The target is the ribosome maturation factor RimM from Nitrosospira multiformis, a protein that helps assemble the small ribosomal subunit.

Its sequence, as used here: MVIMGRVAGPYAVAGWIKVFPYTEYVDGLLDYPDWWLGSEGGKWHKFKVIEGEVHGSVLLASLEQCADRDAAARLKGLKIAIPRRLLPALPESGEEGYYWSDLIGLAVINLQGEVLGKVAGLLETGANDVLQVQNPEETERLIPFIDQVIIKVDLAAGRITVDWGLDY

The starting design, an 84-residue minibinder: SNPYLDMLEEKLRERGLLDEFYNEPDKIDPEKVAEVFKEFMEENGLTIEDMKDIMKDIEFKSREQQIHLNILLAAVLKILRKNQ

The predicted pose of the binder on its target:
Amino acid sequence: MVIMGRVAGPYAVAGWIKVFPYTEYVDGLLDYPDWWLGSEGGKWHKFKVIEGEVHGSVLLASLEQCADRDAAARLKGLKIAIPRRLLPALPESGEEGYYWSDLIGLAVINLQGEVLGKVAGLLETGANDVLQVQNPEETERLIPFIDQVIIKVDLAAGRITVDWGLDY
Amino acid sequence: SNPYLDMLEEKLRERGLLDEFYNEPDKIDPEKVAEVFKEFMEENGLTIEDMKDIMKDIEFKSREQQIHLNILLAAVLKILRKNQ
Repeated sequence: MVIMGRVAGPYAVAGWIKVFPYTEYVDGLLDYPDWWLGSEGGKWHKFKVIEGEVHGSVLLASLEQCADRDAAARLKGLKIAIPRRLLPALPESGEEGYYWSDLIGLAVINLQGEVLGKVAGLLETGANDVLQVQNPEETERLIPFIDQVIIKVDLAAGRITVDWGLDY
Repeated sequence: SNPYLDMLEEKLRERGLLDEFYNEPDKIDPEKVAEVFKEFMEENGLTIEDMKDIMKDIEFKSREQQIHLNILLAAVLKILRKNQ
């Protein structure tokens, strides 16, 4: 399962929900006729998407199993996931971006061959994304995910090469 | 430009932080900026997600500013989420 958004809450009275997508494009989730809703570590429940509409930076969606505001309110806070087998493979070049779940756990190595840690998360600032890089012995490093810093993302080798020093 | 960005900049200016925020983001205390962001959010009924939308409108004057300001913003957002 790849988590691609969350339910922000009900919208209007007809069972529509507000969705915060985690995709690069706000409407990316609308390409999928079925969404899996659940909590992290819990069970996923399949919902059929009847229709959706982009409104600014959020999605509005109608789900077949969600017919009124009370049903929509019960979905608030749930994650929205798509099975990985239904997702397109992203190019290794990174031209179309990366799934967050694919970056977690990658080893981060600088141009000097020094291991900075592993990707523990990714922070969306609104301006640019920032990698949270941690190792078991030290504090977190924040490394901007921008072309001038990120030299190579090698998902097959499980590493990211960065132009970033150990100095602080 | 986003009118909330102009308003946030004015609040940073009133607290004496605007110049450091843009020109020396590697030296400013993220806790001070987070306090301003929190007050701004409360006054305007804004969420952390709204703050990210506002930050989309920042235009970087240099590569160094882009690097250091994004690190500052990431640190600030972590502080705001920890305090929720």

The site on RimM combines strands and loops. The strands supply the nonpolar L123, V130, L142 and P144 and the acidic E124 and E140. One loop runs from T125 to N128, and other loop residues include I146, Q148, V149 and W164. The binder meets this surface mostly with helix 5, helped by helix 4 and the loop between them. Every structure and binding change here is computed, with none measured in an experiment.

We begin in that binder loop, where F60 rests against the target's A127. Should we expect F to V at position 60 to leave binding intact, or change it? Change it, for the worse, according to the prediction. The variant has no reliable placement on the target, so there are no new contacts to read. Valine may be too short to do the ring's job, and we keep the starting design.

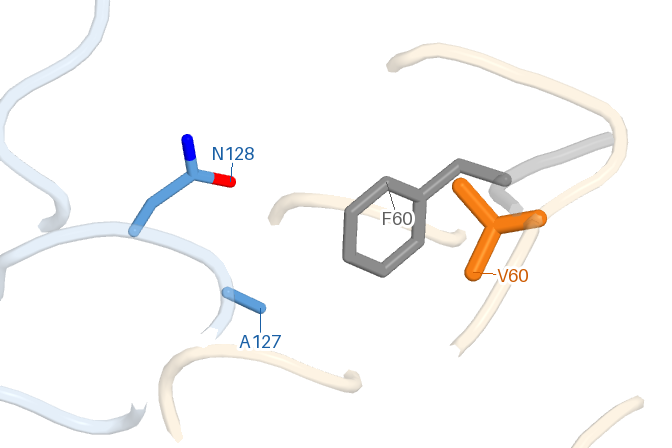
F to V at position 60, overlaid on the earlier pose, with the old side chain gray, the new one orange and target residues A127 and N128 blue. In every panel, a dashed line is a polar contact in that particular model; the text follows the consensus of the predictions, so the two can differ.

Would F to M at position 60, changing the same contact with A127, bind more weakly or more strongly? Probably neither, as the two are predicted to be roughly equal. Methionine only grazes the target's A127 and N128. Elsewhere, binder E49 gains a salt bridge to target R6, binder N70 gains contact with P144 but loses its hydrogen bond to T125, and binder Q66 lets go of N128 and I146. These shifts may cancel out, and F60 stays.

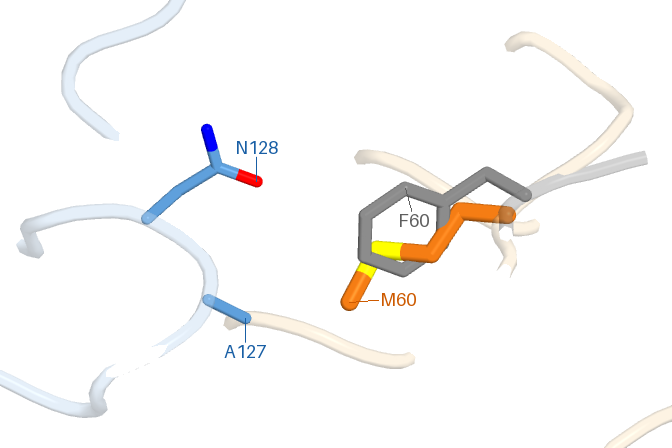
F to M at position 60, with the old binder overlaid on the new pose, beside target A127 and N128.

On helix 4, the binder's D53 has no steady contact with the target. Does D to L at position 53 do anything to binding at all? Not really, it is predicted to be neutral. The leucine meets target S57, and binder I67 picks up target P144, but added contacts need not add up to a better design. The mutation is set aside.

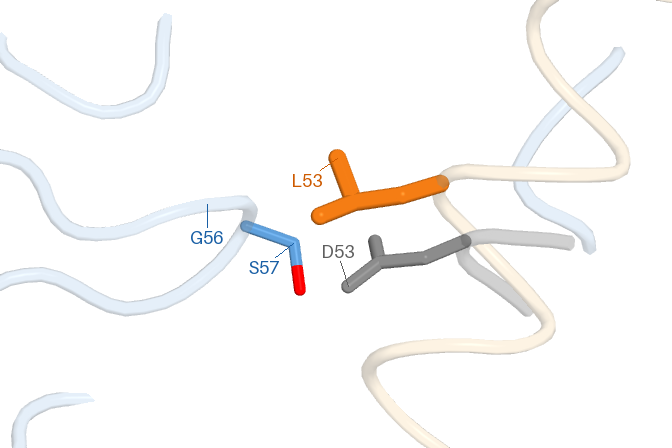
D to L at position 53, near target G56 and S57.

On helix 5, the binder's L73 lies against the target's T125. Is L to R at position 73 a gain, a loss or a wash? A predicted loss, with no dependable bound structure. A long, charged side chain probably fits poorly where leucine covers the target's loop, so we keep L73.

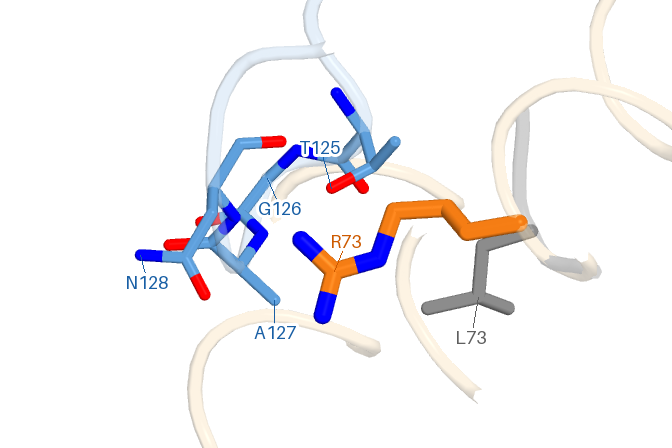
L to R at position 73, overlaid on the earlier pose, with target T125 through N128.

The binder's N70 hydrogen-bonds to target T125 and N128, including the backbone of N128. Would N to Y at position 70 hurt the binder's grip? Yes, it is expected to weaken binding, and the variant's position becomes uncertain. Asparagine's compact amide can both donate and accept hydrogen bonds, in an arrangement that a bulky tyrosine is unlikely to reproduce. N70 remains.

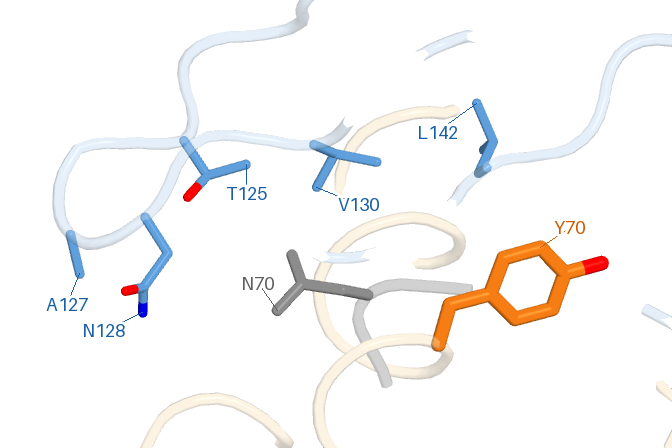
N to Y at position 70, among target T125, A127, N128, V130 and L142.

Return to the binder's F60, lying on target A127. If we introduce F to T at position 60, does binding go down? Yes, predicted binding drops, and no trustworthy pose emerges. Threonine and valine are both short and branch close to the backbone, whereas the tolerated methionine is long, which suggests that this position needs reach. The starting design is still the best design so far.

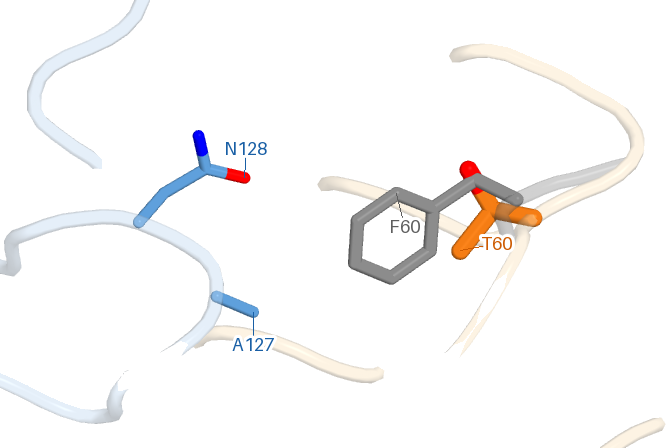
F to T at position 60, overlaid on the earlier pose, beside target A127 and N128.

The binder's I67 nestles against target V149 and W164. Should I to K at position 67 leave binding intact, or change it? Change it, and the computed change is for the worse. The complex is too uncertain to inspect, but putting a charge against two hydrophobic side chains is a likely cost. We keep the isoleucine.

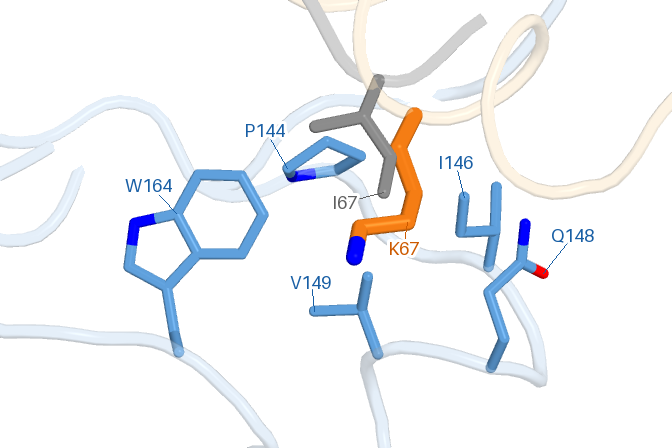
I to K at position 67, with target P144, I146, Q148, V149 and W164.

On helix 4, the binder's K52 touches target E124 and T125 and forms a salt bridge with E124. Would K to Y at position 52 make binding weaker or stronger? Weaker, the prediction says, and it cannot place the variant with confidence. Tyrosine has no positive charge to offer the glutamate, which may account for the loss. K52 stays.

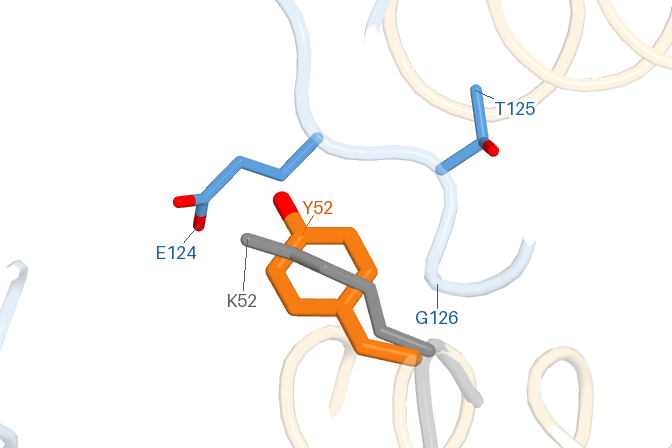
K to Y at position 52, overlaid on the earlier pose, with target E124, T125 and G126.

The binder's R63, on helix 5, leans on target Q148 and hydrogen-bonds to its backbone. Does R to I at position 63 do anything to binding? Yes, it strengthens predicted binding by a large margin. Isoleucine keeps the contact with Q148 without the hydrogen bond, and binder I67 now reaches target P144.

That added contact also appeared in the neutral step at position 53, so it hardly explains the gain alone. Perhaps a compact nonpolar side chain seats the helix at less cost than a flexible, charged one. We carry I63 forward in the best design so far.

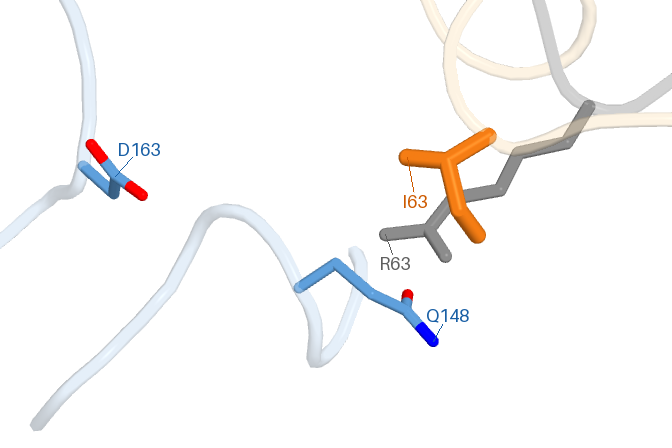
R to I at position 63, with target Q148 and D163.

Further along the helix, the binder's A74 sits against target L123 and V130. A quick check on A to E at position 74: gain, loss or wash? A large predicted loss, leaving no credible bound arrangement. Glutamate probably forces both bulk and charge into a snug nonpolar spot, so alanine stays.

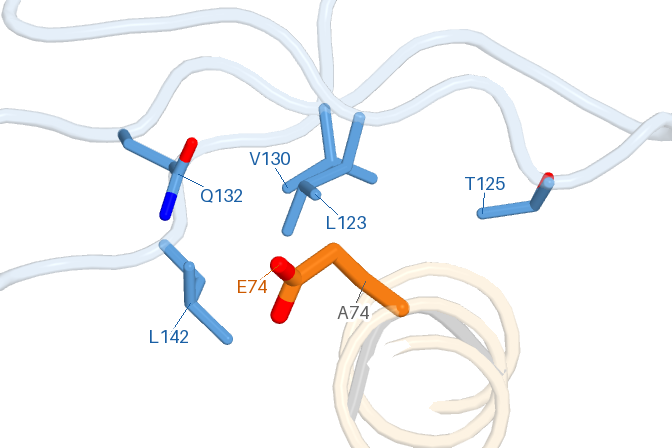
A to E at position 74, overlaid on the earlier pose, with target L123, T125, V130, Q132 and L142.

The binder's I48, on helix 4, makes no lasting contact with the target. Would I to Q at position 48 hurt its grip? No, modelled binding holds steady. Glutamine finds no consistent partner either, as we might expect away from the interface. With nothing gained, we keep I48.

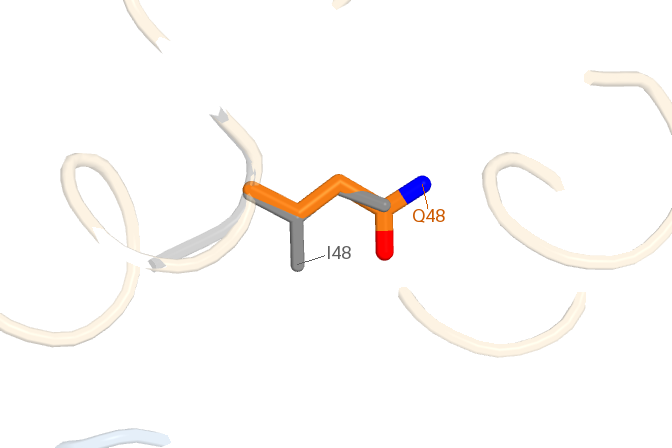
I to Q at position 48, with the old binder overlaid on the new pose and no target residue near enough to draw.

The binder's A75, on helix 5, also lacks a steady partner on the target. If we introduce A to K at position 75, does binding go down? No, in the prediction it goes up. Lysine reaches target L142, although a contact between binder H68 and target Y168 is lost. Its hydrocarbon stem can plausibly cover the leucine while the charged tip stays in water. K75 joins I63 in the best design so far.

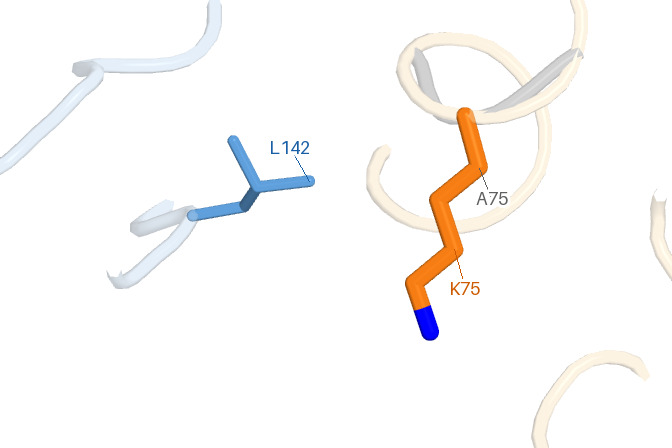
A to K at position 75, with the old binder overlaid on the new pose, beside target L142.

This step revisits the binder's L73 and its contact with target T125. Should we expect L to S at position 73 to leave binding intact, or change it? Change it, and predicted binding is far worse. Serine still touches T125, but binder M55 loses target G126, and binder N70 loses a hydrogen bond to N128 while gaining contact with P144. Since arginine also fares poorly here, leucine's nonpolar bulk may support the fit along this whole target loop. We retain it.

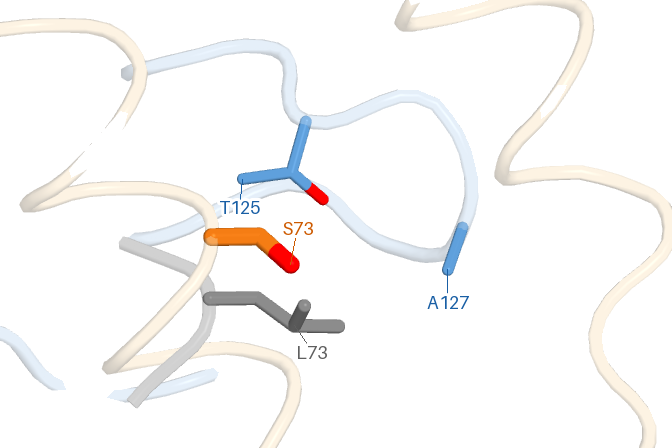
L to S at position 73, with target T125 and A127.

The binder's Q66 hydrogen-bonds to target N128 and rests on I146. Would Q to K at position 66 bind more weakly than the best design so far, or more strongly? More weakly, going by the prediction. Lysine preserves the contact with I146 but gives up the hydrogen bond, which suggests that glutamine's amide is the better partner for N128. Q66 is kept.

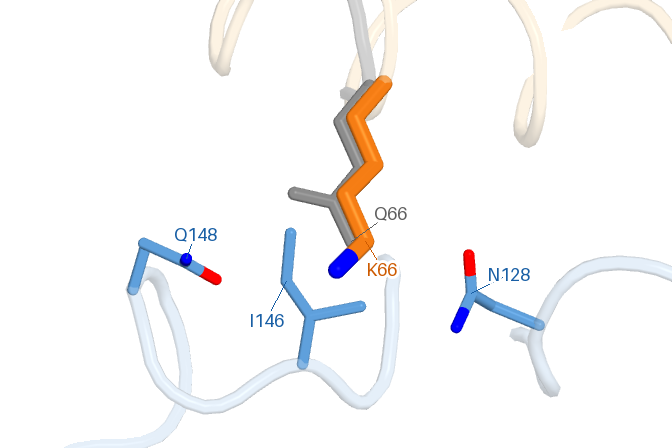
Q to K at position 66, with target N128, I146 and Q148.

Consider again the binder's A74, against target L123 and V130. Does A to W at position 74 do anything to binding? Yes, it greatly weakens computed binding. Tryptophan keeps both contacts and adds target L142, but the salt bridge from binder K78 to target E140 disappears. Taken with the glutamate result, this points to a space too tight for a large side chain, even a hydrophobic one. A74 remains.

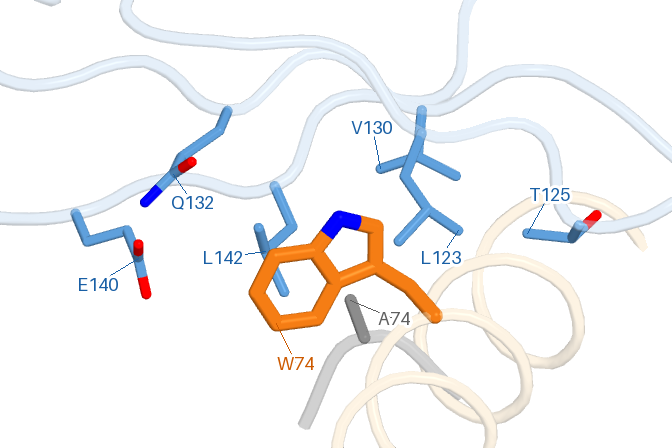
A to W at position 74, among target L123, T125, V130, Q132, E140 and L142.

The binder's K78 touches target L123 as well as pairing with E140. Is K to R at position 78 a gain, a loss or a wash? A predicted gain. Arginine keeps the salt bridge and drops the contact with L123, so the contacts alone do not explain the improvement. Its broad guanidinium group may simply pair better with the glutamate. This mutation is carried forward.

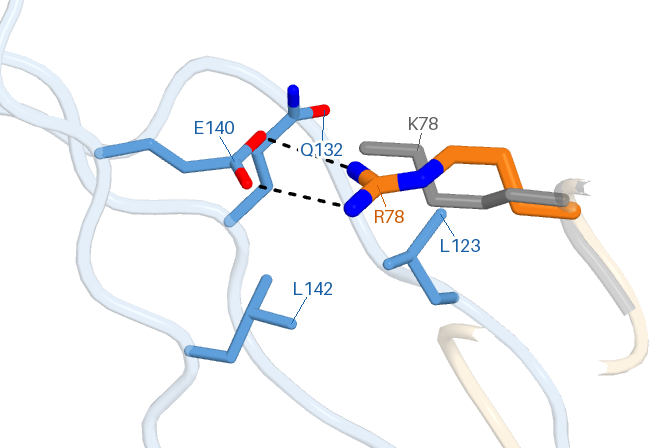
K to R at position 78, with the old binder overlaid on the new pose, near target L123, Q132, E140 and L142.

The best design overall combines R to I at position 63, A to K at position 75 and K to R at position 78. It ranks far above the start in predicted binding, and its confidently modelled interface again includes binder H68 against target Y168.

Its sequence: SNPYLDMLEEKLRERGLLDEFYNEPDKIDPEKVAEVFKEFMEENGLTIEDMKDIMKDIEFKSIEQQIHLNILLAKVLRILRKNQ

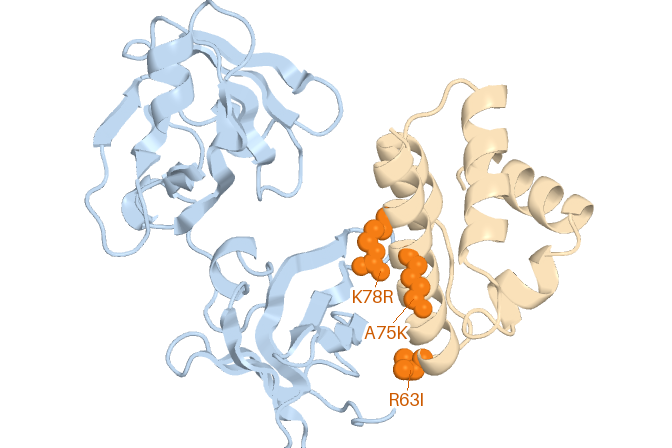
The final complex, with the target pale blue, the binder pale orange and the side chains that differ from the start as orange spheres.

So what does RimM want from a binder? The predictions favor a largely nonpolar face on helix 5, with isoleucine at 63 against target Q148, isoleucine at 67 against P144, V149 and W164, leucine at 73 over T125, and a small alanine at 74 against L123 and V130. The binder's I71 and L77 complete that face in the model, though no step tests them.

Around this core, the predictions favor amides at binder positions 66 and 70 to hydrogen-bond with the target's loop at N128, a long hydrophobic side chain at 60 beside A127, and lysine at 75 to reach L142. They also favor positive charges facing the target's glutamates, with lysine at 52 for E124 and arginine at 78 for E140. They disfavor short, branched residues at 60, positive charge at 67 or 73, a small polar residue at 73, bulk at 74, and mutations that sacrifice the amide hydrogen bonds or either salt bridge.